# Fitting a nanobody to a bacterial TfoX N-terminal domain-containing protein

The target is a bacterial TfoX N-terminal domain-containing protein: MPDHPTDLFHDVATTALTQPGVATGTMMGFPCLRVGGAFFASCDHRTGDLIVKLPRHRVEQLIDAGRGKPFAPAGRTFREWVLIDDRDEARWVGLIDEARRFVSGQS

The starting binder is a 117-residue nanobody: QVQLQESGGGLVEAGGSLRLSCLGSGLISSYRAIGWFRQAPGKEREFVASIRSADGITNYADSVKGRFTISRDNAKNTVYLQMSSLKPEDTAVYYCAGFKWPYDWVWGQGTQVTVSS

Backbone model:
């Protein structure tokens, strides 16, 4: 059976969903994770690439290191979101948790 | 929707062992993950362990690592929590739960574990 492009995101998301206050959602048709009503992680529904919300300096650091790409839907760059197009599951789990902590600290 | 039923709880002395079972009314593999959570009196429900249906990858809370083991027997449609080196602090109602996107966790009714000193 063919794997859906978003299967990795859905699987690794189960780790984040064990944390208090974390719930599912959708953002413009993309599956998302939210905490306290704020989105912190998603995936591109076509490619399955991970998209996470991180502080601007962290996003820049990842992009400069070649470890992330700008998230720029419709050509508009979102400076606190970064696209991750590898398939390193342990890395994804870590980045999603980093994003959860960032967004939780903004309240 | 697959319903989950816990069993195997009881009273056990500190240092002892106990195995909890979680049986589904239908295939538990229809959930993306099965987890165990627990709630002690006066505390919020907390994560204990989980196992992913597709690949069997497990995850544990730090407080139980090295003492608890989650496992799955597909032939019996059952997920187990093997608890060893039990402490009074492990006393809680233990819940089995299943997760399927985009819904929230689906909870069992719970089974009481009491660890006496």
């Amino acid at each position: 059976m063919p794997d859906h492009p978003t299967d990795l995101f859905h699987d690794v998301a189960t780790t984040a969903l064990t944390q208090p206050g974390v719930a599912t959602g959708t953002m413009m048709g993309f599956p998302c994770l939210r905490v306290g009503g704020a989105f912190f992680a998603s995936c591109d529904h076509r490619t399955g690439d991970l998209i996470v919300k991180l502080p601007r300096h962290r996003v820049e650091q990842l992009i400069d290191a070649g470890r992330g790409k700008p998230f720029a839907p419709a050509g508009r760059t979102f400076r606190e979101w970064v696209l991750i197009d590898d398939r390193d599951e342990a890395r994804w789990v870590g980045l999603i948790d980093e994003a959860r902590r960032f967004v939780s600290g903004q309240s | 929707q697959v319903q989950l039923q816990e069993s195997g709880g009881g009273l056990v002395e500190a240092g002892g062992s106990l195995r909890l079972s979680c049986l589904g009314s239908g295939l538990i593999s229809s959930y993306r993950a099965i987890g165990w959570f627990r709630q002690a009196p006066g505390k919020e429900r907390e994560f204990v362990a989980s196992i992913r249906s597709a690949d069997g990858i497990t995850n544990y809370a730090d407080s139980v690592k090295g003492r608890f083991t989650i496992s799955r027997d597909n032939a019996k449609n059952t997920v187990y929590l093997q608890m060893s080196s039990l402490k009074p602090e492990d006393t809680a109602v233990y819940y089995c739960a299943g997760f399927k996107w985009p819904y929230d966790w689906v909870w069992g009714q719970g089974t009481q574990v009491t660890v006496s000193s």

The site combines a helical face, including target residues D7, H10, D11, T14, L17, T18 and E89, with strands carrying T24, P31, C32 and L33. The binder's CDR1 and CDR2 loops meet the helical face, its framework residues F37 and F47 rest on T18, and CDR3 spans helix and strands. Numbering is sequential along each chain and follows no antibody scheme.

All structures and binding effects here come from computation, not experiment. Each mutant makes one swap in the template, the best design so far.

## The acidic patch and the helix-strand junction

R52E, in CDR2, is predicted to reduce affinity. The arginine lies against target D11 and forms a salt bridge with E89. With glutamate the binder docks differently, and the new side chain hydrogen-bonds to target T26 and contacts G29. A negative charge probably fits poorly between the original acidic partners.

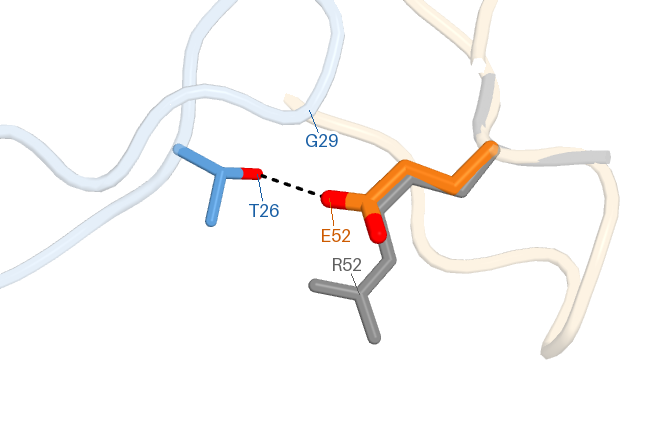
R52E near target T26 and G29, with the old binder laid onto the new pose (old side chain gray, new one orange, target residues blue). Dashes in these pictures mark polar contacts in a single prediction; the text counts only contacts that most of the models share.

F99D, in CDR3, likely makes a looser binder than the template, according to the prediction. The phenylalanine packs against target L17 and T24, whereas aspartate, in another binding orientation, hydrogen-bonds to target H45 and pairs with R46. The cost of burying a charge beside leucine may disfavor the original arrangement.

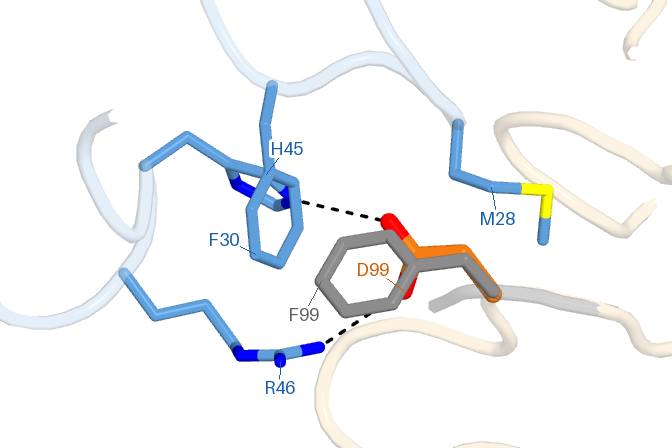
F99D with target M28, F30, H45 and R46, the old binder superimposed on the new pose.

The swap R32H alters CDR1, and the modelled grip loosens. Arginine forms salt bridges with target D7 and D11 and leans on H10, while histidine keeps no lasting contact. Lost charge pairing is a tempting explanation, but a single substitution cannot establish it.

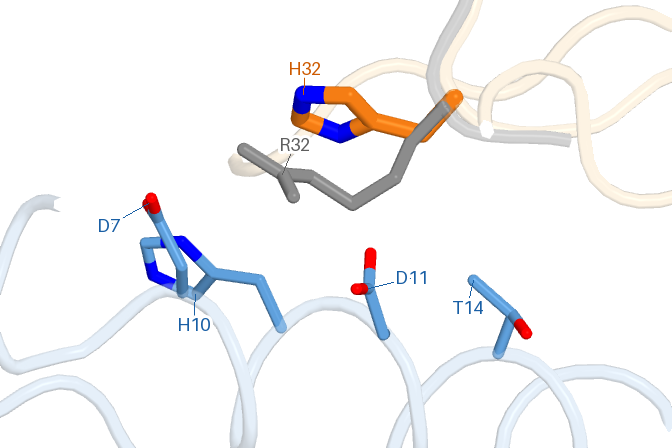
R32H beside target D7, H10, D11 and T14.

## CDR3 against the strands

Introducing P102H severely compromises predicted affinity. The proline's backbone hydrogen-bonds to target T24, but histidine only grazes T24 and T26, and binder W101 loses contact with target L17. New contacts from binder R32, F99 and D104, to target H10, T14 and T24 respectively, do not compensate. Proline's rigid ring may hold the loop in a shape that suits the strand.

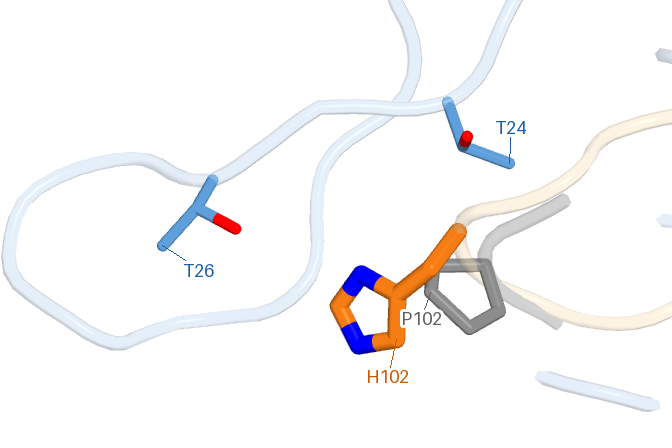
P102H beside target T24 and T26.

Swapping in W101T is expected to leave a much weaker binder. Tryptophan nestles between target F9, H10 and L17 on the helix and T24, P31, C32 and L33 on the strands. The threonine mutant cannot be placed reliably on the target, plausibly because so small a side chain leaves this largely nonpolar pocket empty.

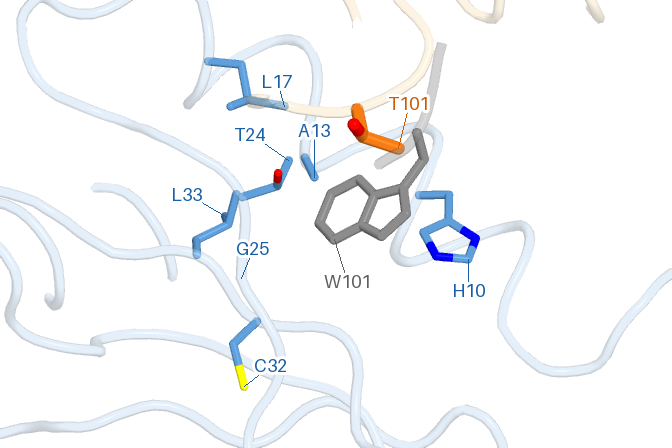
W101T laid onto the earlier design's pose, with target H10, A13, L17, T24, G25, C32 and L33.

W101F is computed to be affinity-reducing. Phenylalanine retains target F9, H10, T24, P31 and L33 but misses L17 and C32. Binder F99 gains contact with target T14, and binder D104 with A23 and T24, without making up the difference. The milder penalty compared with threonine suggests that an aromatic ring helps and a larger one fits best.

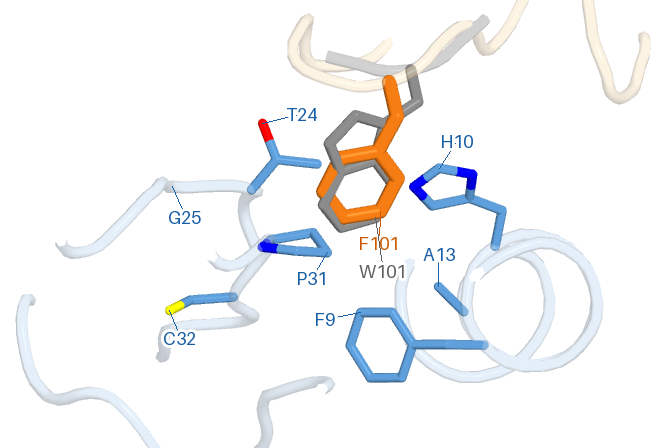
W101F among target F9, H10, A13, T24, G25, P31 and C32.

F99T makes a tighter predicted binder than the template. Position 99 trades target L17 and T24 for T14, and binder W101 also lets go of L17. Meanwhile binder D104 settles against target A23 and hydrogen-bonds to the backbone and side chain of T24. A small, uncharged residue may let CDR3 sit better along the strand without aspartate's burial cost. F99T enters the template.

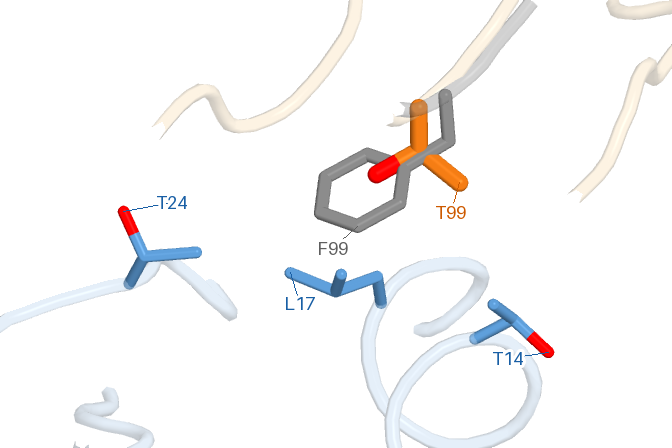
F99T with target T14, L17 and T24.

## CDR1 and CDR2 along the helical face

With I57R in CDR2, the modelled grip stays about as it was. Isoleucine only brushes target E89, and arginine forms a salt bridge with it. The attraction may merely repay the cost of stripping water from the charges and ordering a long side chain. The template keeps I57.

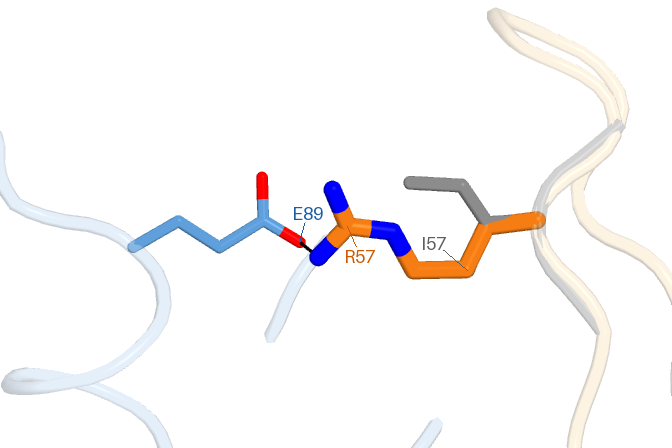
I57R beside target E89.

Introduced into CDR1, A33T gives a greatly compromised predicted affinity. Alanine's methyl group sits against target T14, and with threonine no dependable binding arrangement emerges. There may be too little room for a branched side chain.

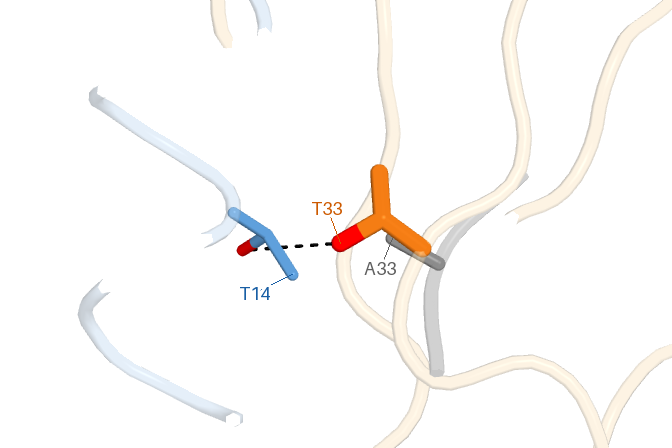
A33T beside target T14.

The CDR2 swap A54R is expected to leave a stronger binder. Alanine has no consistent partner, whereas arginine lies along target D7 and forms salt bridges with D3, D7 and D11. Its length and positive charge appear well matched to this cluster of acids. A54R joins F99T in the template.

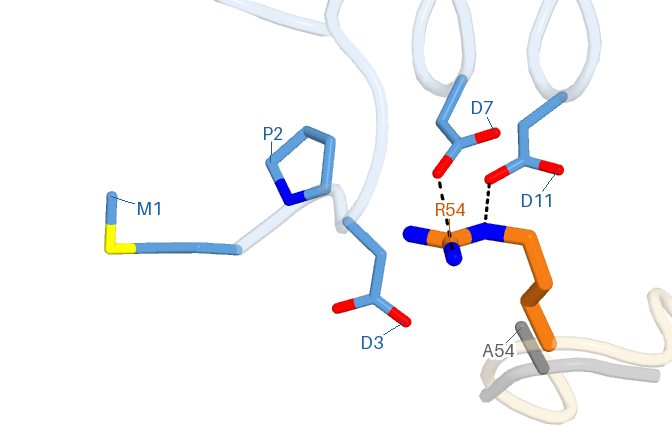
A54R with target M1, P2, D3, D7 and D11.

A33T, now made in the template carrying R54, is predicted to reduce affinity sharply. Threonine keeps alanine's contact with target T14 and adds a hydrogen bond to it, while binder R54 loses its packing against target D7. These contacts hardly explain so large a drop, though crowding would fit the result in either template.

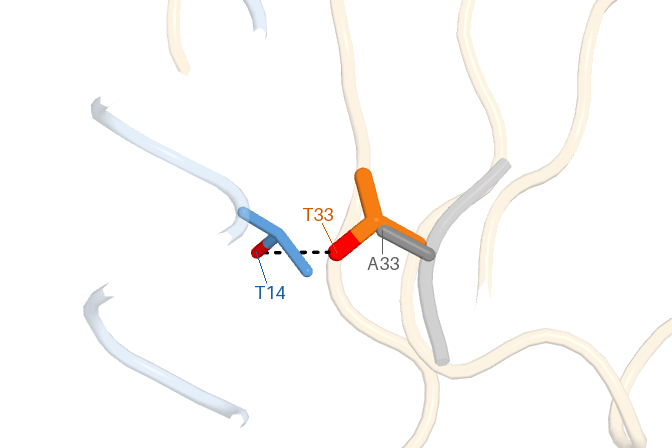
A33T in the R54 template, beside target T14.

S50I, in CDR2, makes the modelled binder neither appreciably tighter nor looser. Serine skims target T18, and isoleucine rests on T14 instead. The added nonpolar contact brings no evident benefit, so S50 stays.

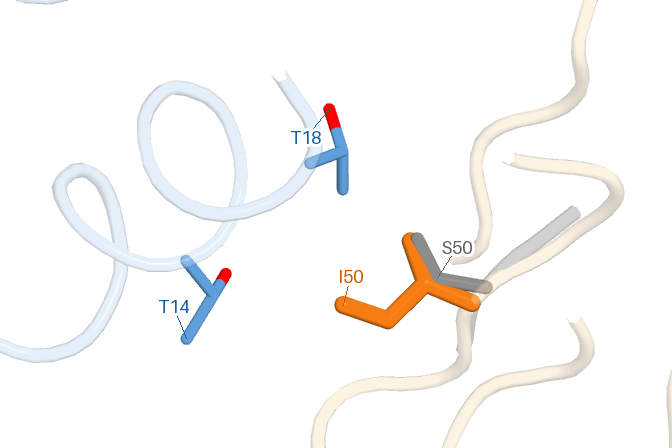
S50I with target T14 and T18.

## Around target D7 and D11

R54L alters CDR2, and the predicted grip loosens. Arginine's salt bridges to target D3, D7 and D11 give way to a glancing contact with D11. Binder D55 no longer sits close to the like-charged D11, but that relief is apparently insufficient. Leucine and alanine both trail arginine, suggesting that this position rewards charge and reach.

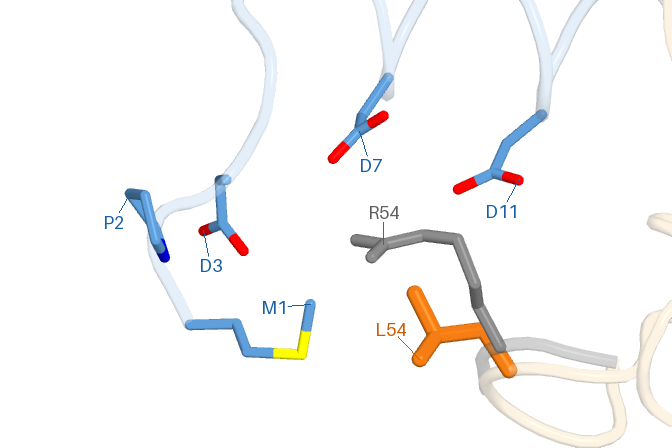
R54L with target M1, P2, D3, D7 and D11.

Introducing R32V compromises computed affinity. In this template arginine pairs with target D7 and D11 and packs against H10, D11 and T14; valine retains only H10 and T14. Binder R54 gains packing on target D11 but loses its bridge to D3, and binder T99 loses T14. The penalty may therefore arise partly beyond the swapped residue.

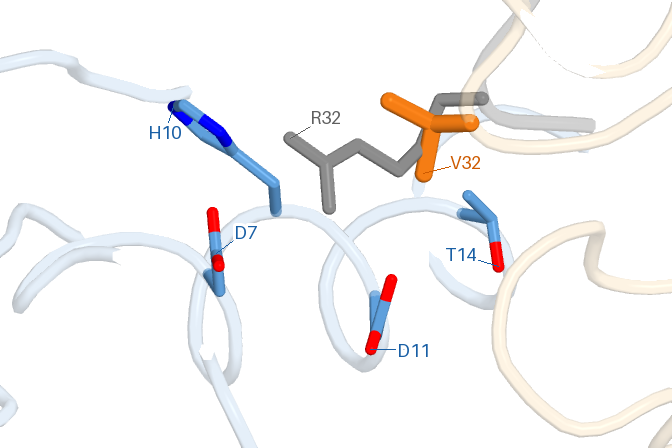
R32V beside target D7, H10, D11 and T14.

Swapping in R32N is predicted to leave a stronger binder. Asparagine gives up the salt bridges to target D7 and D11 and only lightly touches H10 and T14, so the contacts do not explain the gain. Lost salt bridges alone therefore cannot account for the histidine and valine results either. R32N is carried into the template.

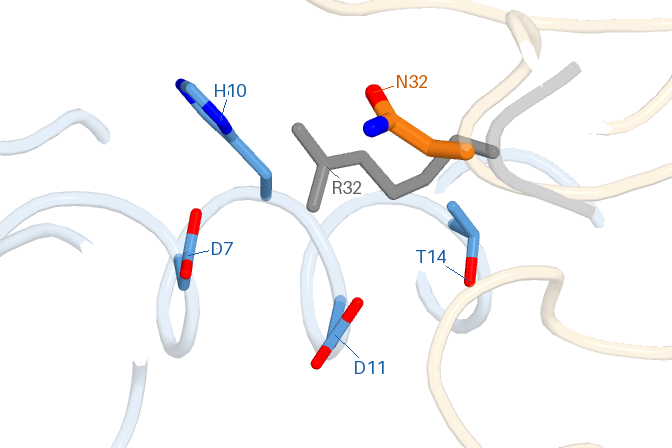
R32N beside target D7, H10, D11 and T14.

R52Y is computed to be strongly affinity-reducing. Arginine here forms salt bridges with target D11 and E89, while tyrosine lies against D11 and V12 and hydrogen-bonds to T15. Binder N32 and F37 gain contacts and D55 moves clear of target D11, but binder P102 and D104 lose their packing on target P31 and A23. Together with R52E, this suggests that positive charge matters at position 52, and R52 stays.

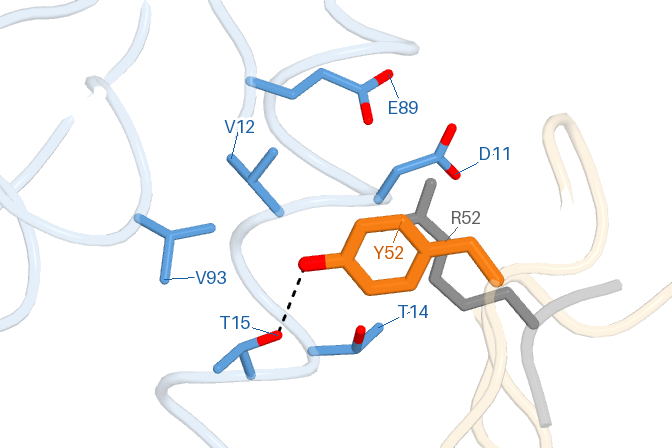
R52Y among target D11, V12, T14, T15, E89 and V93.

## The whole interface

The best design carries F99T, A54R and R32N. Its interface is modelled with confidence, and it is predicted to bind far better than the starting nanobody.

Its sequence is: QVQLQESGGGLVEAGGSLRLSCLGSGLISSYNAIGWFRQAPGKEREFVASIRSRDGITNYADSVKGRFTISRDNAKNTVYLQMSSLKPEDTAVYYCAGTKWPYDWVWGQGTQVTVSS

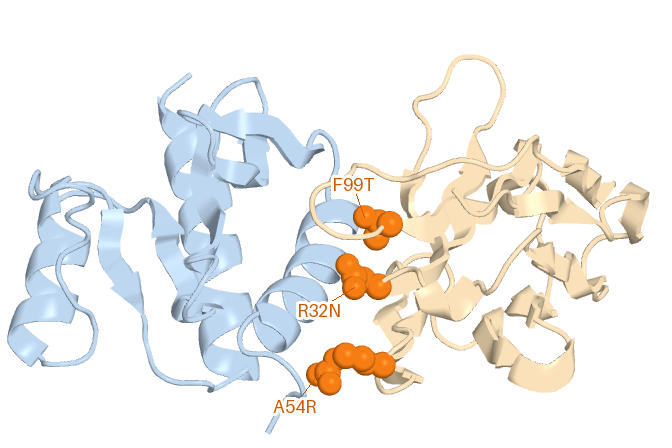
The final complex, with the target pale blue, the binder pale orange and the side chains changed by R32N, A54R and F99T as orange spheres.

On the strand side, the predictions favor a CDR3 anchored by a large aromatic residue, W101, in the pocket beside the helix. Binder P102 and D104 hold target T24 through hydrogen bonds, while W105 engages target L17. At binder position 99, small, neutral threonine is preferred to phenylalanine or aspartate.

On the helical face, they favor long, positive side chains at binder positions 52 and 54, facing target D7, D11 and E89. Binder A33 stays small against target T14, and framework F47 covers T18. Position 32 does best with asparagine, for unclear reasons, and added contacts at 50 or 57 make little difference.

The predictions argue against shrinking W101, putting histidine in place of P102, enlarging A33, removing either of the arginines at 52 and 54, or placing an acid at 52 or 99.